Q: Here is an antibody Fv designed against a polyketide cyclase/dehydrase.

Target: MEQATSQIPASPDAIRHALLDALSLPEWNEAFLSIDGPARPTVGTPYALRVRPGFTGTLVYTVIEPDRVEMEWDVPGFHETGSWTLGPTGRVTHAFAQTGPLATVLRPAYRGIAAVRLDRLANRLAQLTRAA

Starting design: VH: QVQLVQSGAEVKKPGASVKVSCKASGYLYPTDFINWVRQATGQGLEWMGWMLFALGITGYAQKFQGRVTMTRNTSISTAYMELSSLRSEDTAVYYCARAFWPPLGPESPGLDVWGQGTTVTVSS VL: QSVLTQPPSVSAAPGQKVTISCSGSSSKSGGLDVYWYQQLPGTAPKLLIYSNNKRASGIPDRFSGSKSGTSATLGITGLQTGDEADYYCGTESDSPNDAYVFGGGTKLTVL

The two are predicted to dock like this:
């Protein structure tokens, strides 16, 4: 289990909206090449996912709540369960766990990536604010 | 520093198979992918597929699905590409090339180390 | 399936600047990462540029890359006769089974 917490300078509603914008996840999670499926996520609906360097996989939202979003995704040999917990002032905790033989190979590369993902989310939200 | 050294030229008849080897000298990281790219005379580059060397997981270009098989022998640091049901339009130089999957970033280094190429000639 | 379009040839005199274009389509809003390769006569391709604008190790700064949407450009300044080669762009593919796709190549002649 990897985990990090960051203060993101955006409203909890904006942060939650970015997490629930499934079709835009590749804009800030650079491992994702593309994702396809419904614009509005519901729990259990599978999204078609492509991951660098060309794996085909699936992403599913497993929890959608006002202060918590959970997702799972997999490619051959790799499964990730992950959570995003939202505090009232933009404090975000991201945690994930990975299993499978590909996850074992990649584990050193994923050390510290929870904090990296939080930075990328914050940068995405800053870009969206500047565009508005 | 990784170098990729490929097997020698092959001459084949239509309908046969060819198996090209690609031996890595130096250290391959567990996240290294061996890719295969071919180039017919006077033509451009054509990607054929990749293999994650550590686990043997593969992805094949749609054009070659069903005709290409990529394997490895980790004890001798060697990757193989086998192309079956050869036709004259398979006459090309076949390259192996390494891609390193970036561990933490949005960047992919592309195909940064290439073998010298293996000429395969398919003629009747 | 993505198609990458390059001019078939470009030419310029020694010391001049040349640009080589690469255009295509993508489902990702910022386009996919672009790579540039140099192939000298009789040799394997060599990576010049990755991640749209980053030089590979050992590549001089007179080689540069840029991208805007689905269009990318390789720039070469201070042309030398040794730069005469074929140049290929490549991208990560958005097709389900393909990881990479290459452009048709551009032959650079230094006159």
């Amino acid at each position: 289990m990897e985990q990090a917490t960051s203060q993101i300078p955006a409203s909890p509603d904006a942060i939650r909206h970015a997490l629930l914008d499934a079709l835009s996840l590749p804009e800030w999670n650079e491992a994702f090449l593309s994702i396809d499926g419904p614009a509005r996520p519901t729990v259990g609906t599978p999204y078609a996912l492509r991951v660098r360097p060309g794996f085909t996989g699936t992403l599913v939202y497993t929890v959608i709540e006002p202060d918590r979003v959970e997702m799972e995704w997999d490619v051959p040999g790799f499964h990730e369960t992950g959570s995003w917990t939202l505090g009232p002032t933009g404090r975000v905790t991201h945690a994930f766990a990975q299993t499978g033989p590909l996850a074992t190979v990649l584990r050193p590369a994923y050390r510290g990536i929870a904090a990296v993902r939080l930075d990328r989310l914050a940068n995405r939200l800053a870009q969206l604010t500047r565009a508005a | 520093q990784v170098q990729l050294v490929q097997s020698g030229a092959e001459v084949k008849k239509p309908g046969a198979s060819v198996k090209v080897s690609c031996k890595a000298s130096g250290y391959l990281y567990p996240t290294d992918f061996i890719n295969w790219v071919r180039q017919a005379t006077g033509q451009g580059l054509e990607w054929m597929g990749w293999m994650l060397f550590a686990l043997g997981i593969t992805g094949y270009a749609q054009k070659f699905q069903g005709r290409v098989t990529m394997t490895r022998n980790t004890s001798i640091s060697t990757a193989y590409m086998e192309l079956s049901s050869l036709r004259s339009e398979d006459t090309a130089v076949y390259y192996c090339a390494r891609a390193f999957w970036p561990p933490l970033g949005p960047e992919s280094p592309g195909l940064d180390v290439w073998g010298q190429g293996t000429t395969v000639t398919v003629s009747s | 399936q993505s198609v990458l379009t390059q001019p078939p040839s470009v030419s310029a005199a020694p010391g001049q600047k040349v640009t080589i274009s690469c255009s295509g389509s993508s489902s990702k809003s910022g386009g996919l990462d672009v790579y540039w390769y140099q192939q000298l006569p009789g040799t394997a391709p060599k990576l010049l540029i990755y991640s749209n604008n980053k030089r590979a190790s050992g590549i001089p700064d007179r080689f540069s890359g840029s991208k805007s949407g689905t269009s990318a450009t390789l720039g070469i300044t201070g042309l030398q006769t040794g730069d005469e080669a074929d140049y290929y762009c490549g991208t990560e593919s958005d097709s389900p089974n393909d990881a990479y796709v290459f452009g048709g190549g551009t032959k650079l002649t230094v006159l």

How does it sit?

A: Every structure and binding outcome here is computed, not measured. Each chain is numbered sequentially; antibody residues are marked heavy or light, and all others are the target's.

Heavy F33, W50 and W101 gather around target F55, while heavy L55 lies against a helix at P101, L102 and V105. Light D33 and E92 form salt bridges with R52, and the CDR-L3 backbone hydrogen-bonds to R50.

Q: The first mutant has heavy W50->A and L55->V, at those CDR-H2 contacts, plus light G30->H and D94->K, whose old residues graze E27 and R50. Harmful or helpful?

A: Very harmful, the prediction suggests. No reliable pose emerges, though shrinking two hydrophobic contacts is a plausible cause.

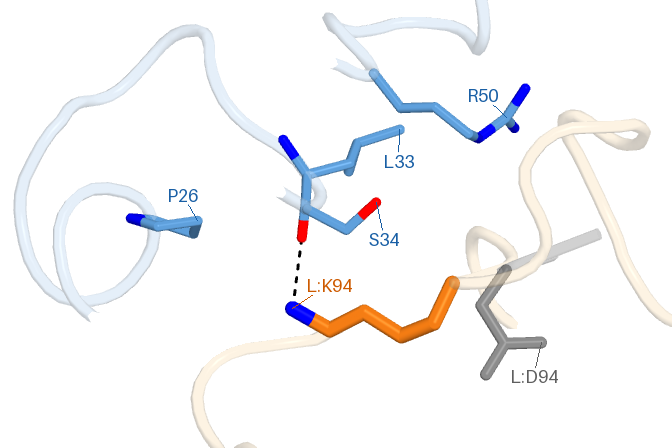
Light D94->K near target L33, S34 and R50, with the old side chain gray, the new orange and target residues blue. The close-ups each come from a single predicted structure, whose polar contacts are dashed; the description keeps to bonds found in a majority of the models.

Q: Next come heavy W101->F and light S29->T, S93->D and P96->L. The tryptophan covers R52, P53, F55 and L106, the serines hydrogen-bond to E27 and R50, and the proline brushes R50. Which binds more strongly, this or the running best?

A: The starting design, by a wide predicted margin. The mutant cannot be placed confidently; perhaps the smaller ring underfills its site.

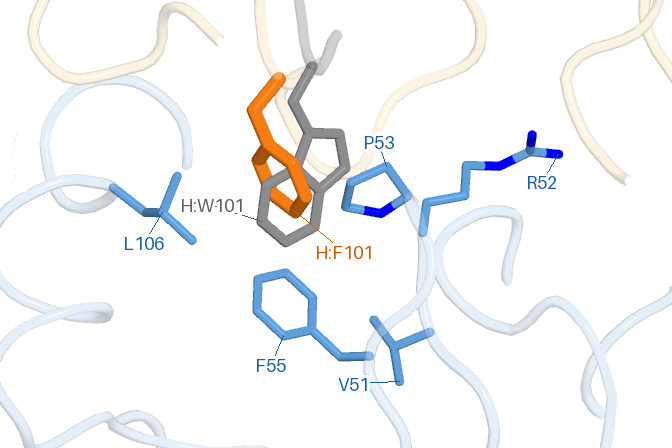
Heavy W101->F near target R52, P53, F55 and L106.

Q: Take heavy L52->Y, L55->D and S108->G with light K28->R. The old residues respectively graze L102, lie against the helix, graze R52 and rest on P26. Is binding predicted to strengthen or weaken?

A: To weaken greatly, with no dependable pose. Placing aspartate's charge against a hydrophobic helix face is probably costly.

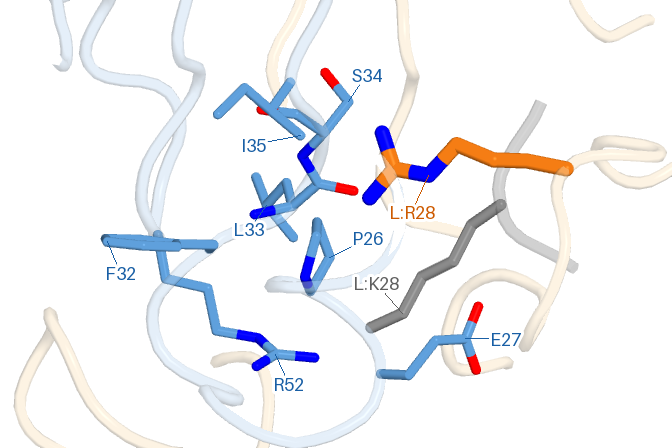
Light K28->R, laid onto the earlier pose, near target P26, E27 and R52.

Q: In CDR-L1, light G31->R replaces a glycine without steady contact, and light D33->Y gives up a salt bridge to R52. Favourable or unfavourable?

A: Favourable, as modelled, and this becomes the running best. The arginine hydrogen-bonds to the backbones of P26 and L33, while the tyrosine lies against R52 and hydrogen-bonds to E30. Together these seem to outweigh the lost bridge.

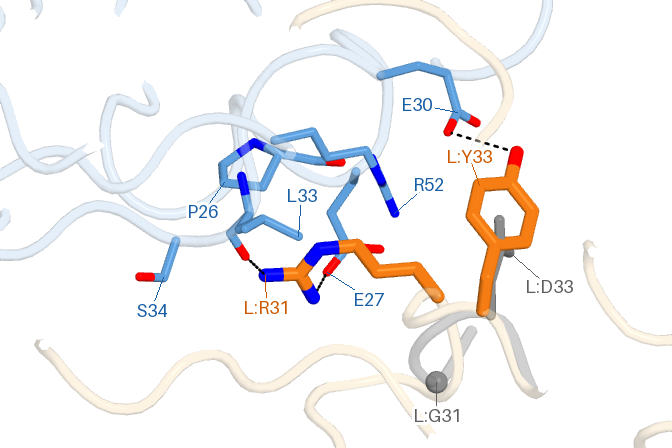
Light G31->R and D33->Y near target P26, E30, L33 and R52, with the old binder laid onto the new pose.

Q: Light R31->G and Y33->E replace both newcomers, while heavy G105->N changes a residue without steady contact. Does that help or harm?

A: It is expected to harm. The P26 and L33 contacts disappear, and neither glutamate nor asparagine engages steadily. Simply putting an acid near R52 seems insufficient.

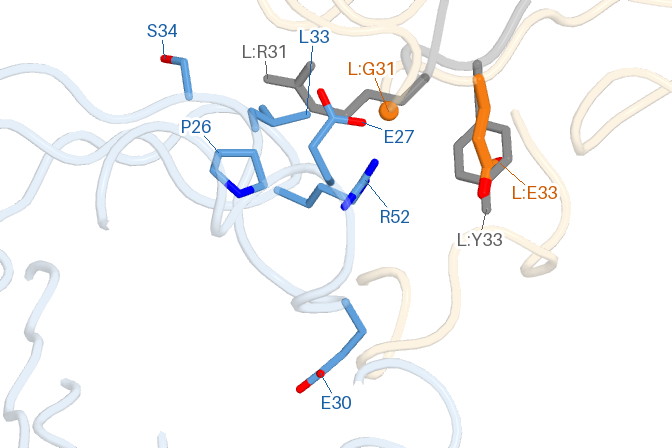
Light R31->G and Y33->E near target P26, E30 and R52.

Q: Consider heavy I57->L, P103->G and L104->F with light L32->Y. In the running best, heavy I57 touches P76, the two CDR-H3 residues lack steady contact, and light L32 skims L33 and R52. How does the mutant rank?

A: The two are computed to be about equivalent, so the running best stays. The phenylalanine nestles among residues including F55, W73 and Y110, and the tyrosine meets L33. Contacts with P76 and G54 fade, possibly cancelling the gains.

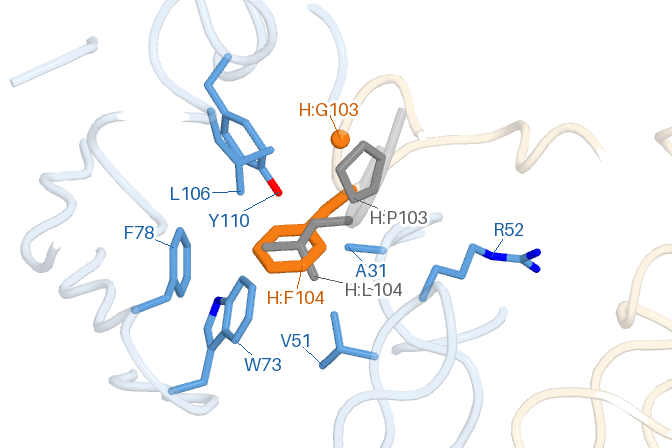
Heavy L104->F and P103->G near target W73, F78 and Y110.

Q: Heavy F33->M replaces a ring on P53 and F55, and heavy L52->E a leucine brushing L102. Stronger or weaker?

A: Neither; predicted binding stays about the same, and neither mutation is kept. Methionine preserves both contacts, suggesting that hydrophobic bulk suffices there.

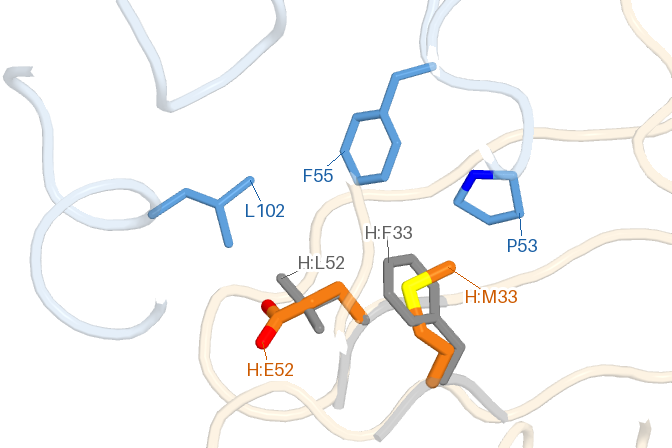
Heavy F33->M and L52->E near target P53, F55 and L102.

Q: Now heavy W101->Y, P103->I and L104->K, in CDR-H3. In the current pose, the tryptophan only grazes A109 and the others have no steady partner. Is this favourable or unfavourable?

A: Favourable in the prediction, and all three carry forward. The tyrosine hydrogen-bonds to Y110 and the R52 backbone, the isoleucine meets A31, A109, Y110 and I113, and the lysine lies along I113 to bond with the R111 backbone. This patch seems to suit side chains that combine packing with polar tips.

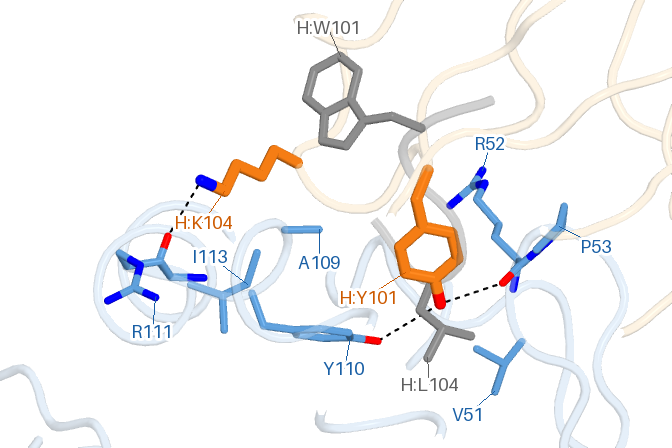
Heavy W101->Y and L104->K near target R52, Y110, R111 and I113.

Q: What about heavy F33->Y and G105->S with light E92->D and S95->I? The old residues respectively cover P53 and F55, skim E30 and R120, pair with R52 and hydrogen-bond to R50. Helpful or harmful?

A: Harmful, as modelled. The tyrosine keeps its packing and the new serine's backbone bonds to R52, but the salt bridge and that R50 bond vanish. Aspartate is probably too short to reach R52.

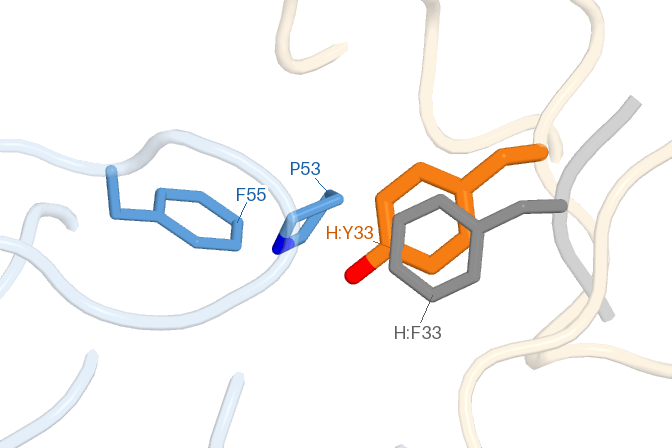
Heavy F33->Y near target P53 and F55.

Q: Heavy T31->D changes a CDR-H1 residue resting on L106, and light P96->L one brushing R50. Which design binds more strongly?

A: The running best is predicted to. The leucine gains contact with R50, but the aspartate only skims V105, L106 and A109, a nonpolar surface unlikely to welcome charge.

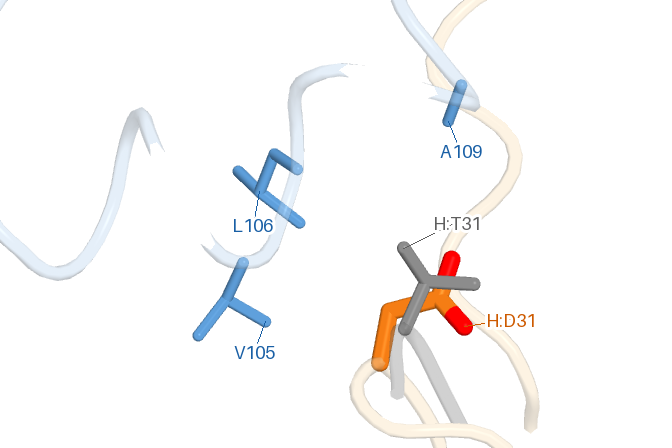
Heavy T31->D near target V105, L106 and A109.

Q: Take heavy F100->G, G105->D and L111->M with light S93->Q. Heavy G105 grazes E30 and R120, light S93 grazes R50, and the others lack steady contact. Should binding strengthen or weaken?

A: It is predicted to strengthen, and all four join the running best. The aspartate forms a salt bridge with R120. That is the likeliest reason, since the other three hardly meet the target, though they could influence loop shape.

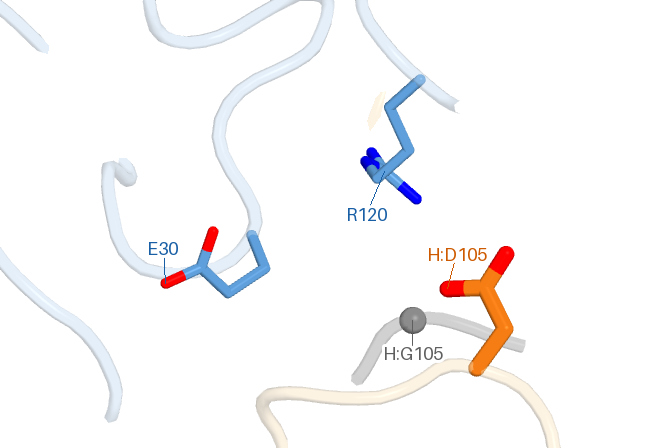
Heavy G105->D near target E30 and R120.

Q: Heavy Y101->F and K104->L with light R31->G replace side chains hydrogen-bonded to R52, Y110, R111 and P26. Favourable or not?

A: Strongly unfavourable, by prediction. Phenylalanine and leucine still find hydrophobic partners, and glycine's backbone bonds to R52, but those side-chain hydrogen bonds are gone. Packing apparently does not make up for them.

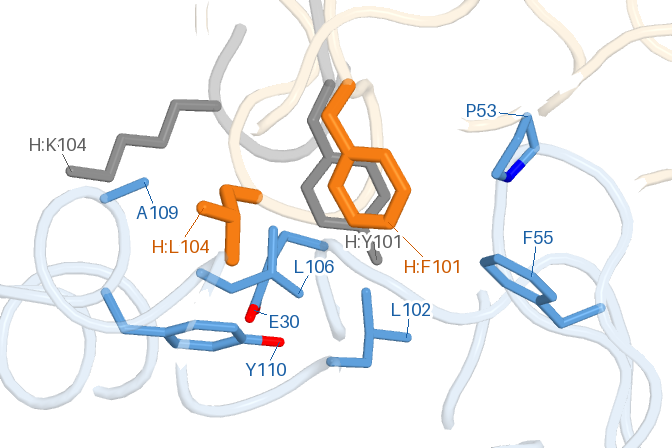
Heavy Y101->F and K104->L near target F55, L106, A109 and Y110.

Q: Heavy L55->H alters a contact with L102 and V105, heavy Y101->R replaces that same hydrogen-bonding tyrosine, and light Y33->N a ring on R52. Harmful or helpful?

A: Predicted to be very harmful. Without a credible pose the cause is uncertain, but arginine beside R52 could bring repulsion.

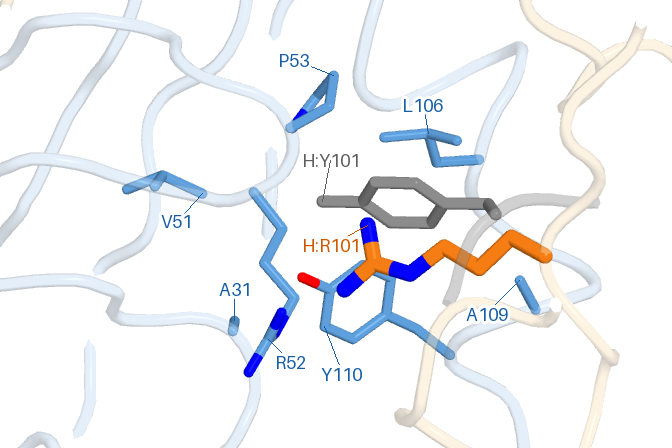
Heavy Y101->R near target R52, P53 and Y110.

Q: Consider heavy W50->F, I103->Y and K104->F with light E92->Q. The old residues respectively touch P53 through F55; E30, A109 and Y110; R111 and I113; and R52. How does this rank against the running best?

A: Far below it in computed binding. Heavy F50 keeps its contacts, but heavy Y103 shifts to P53, heavy F104 loses the R111 bond, and light Q92 offers R52 only a hydrogen bond. The bulky rings may displace CDR-H3.

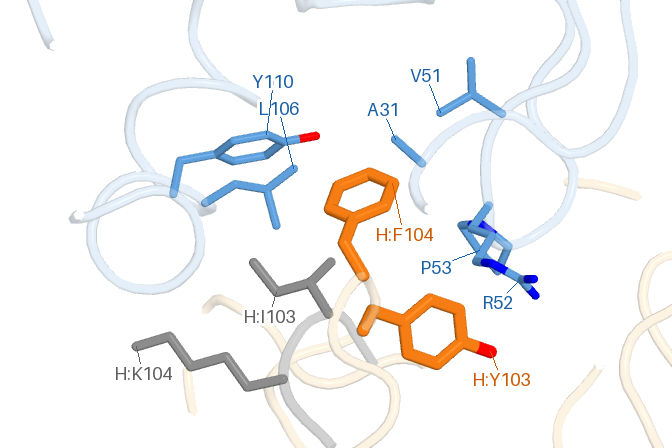
Heavy I103->Y and K104->F near target P53, L106 and Y110, with the old binder laid onto the new pose.

Q: Heavy T31->D and K104->T replace the threonine on L106 and the lysine on R111 and I113. Does binding strengthen or weaken?

A: It is predicted to weaken. The aspartate keeps L106 this time, but the new threonine makes only glancing contacts, and heavy D105 loses its bridge to R120. Lysine's reach may help hold the loop in place.

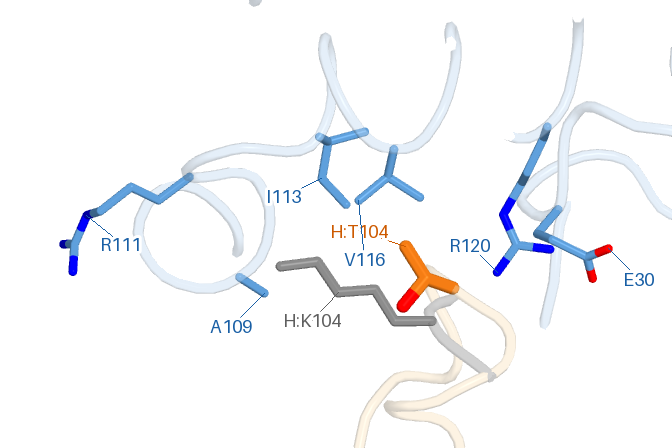
Heavy K104->T near target R111, I113 and R120.

Q: Which design is best overall, and what does this target want?

A: The design carrying light G31->R, D33->Y and S93->Q with heavy F100->G, W101->Y, P103->I, L104->K, G105->D and L111->M. It is predicted to bind far better than the start, with a confidently modelled interface.

Final design: VH: QVQLVQSGAEVKKPGASVKVSCKASGYLYPTDFINWVRQATGQGLEWMGWMLFALGITGYAQKFQGRVTMTRNTSISTAYMELSSLRSEDTAVYYCARAGYPIKDPESPGMDVWGQGTTVTVSS VL: QSVLTQPPSVSAAPGQKVTISCSGSSSKSGRLYVYWYQQLPGTAPKLLIYSNNKRASGIPDRFSGSKSGTSATLGITGLQTGDEADYYCGTEQDSPNDAYVFGGGTKLTVL

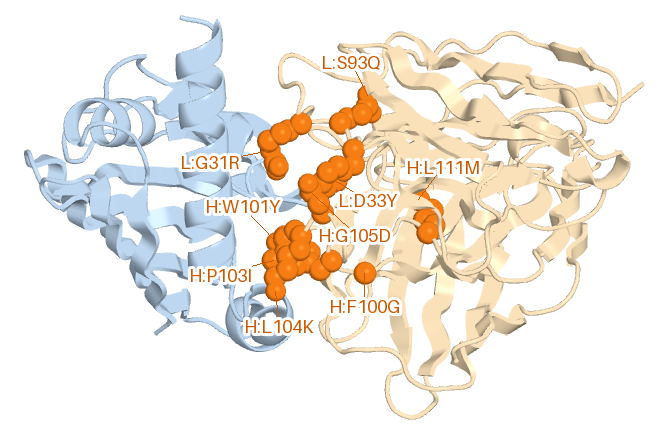
The final complex, with the target pale blue, the binder pale orange and side chains that differ from the start as orange spheres.

A: The predictions favour a CDR-H3 that mixes packing with polar anchors: heavy Y101 bonding to R52 and Y110, heavy I103 against A109 and Y110, heavy K104 reaching the R111 backbone, and heavy D105 pairing with R120. They also favour the ring of light Y33 and the long acid of light E92 at R52, light R31 at P26, and the CDR-L3 backbone at R50. Hydrophobic side chains at heavy 33, 50 and 55 cover P53, F55, L102 and V105.

They disfavour acids at heavy 31 or 55, smaller polar residues at light 33, a shortened or neutralised light E92, and trading CDR-H3's hydrogen bonds for hydrophobic bulk. Because every mutant combines several mutations, each single-position preference remains an inference.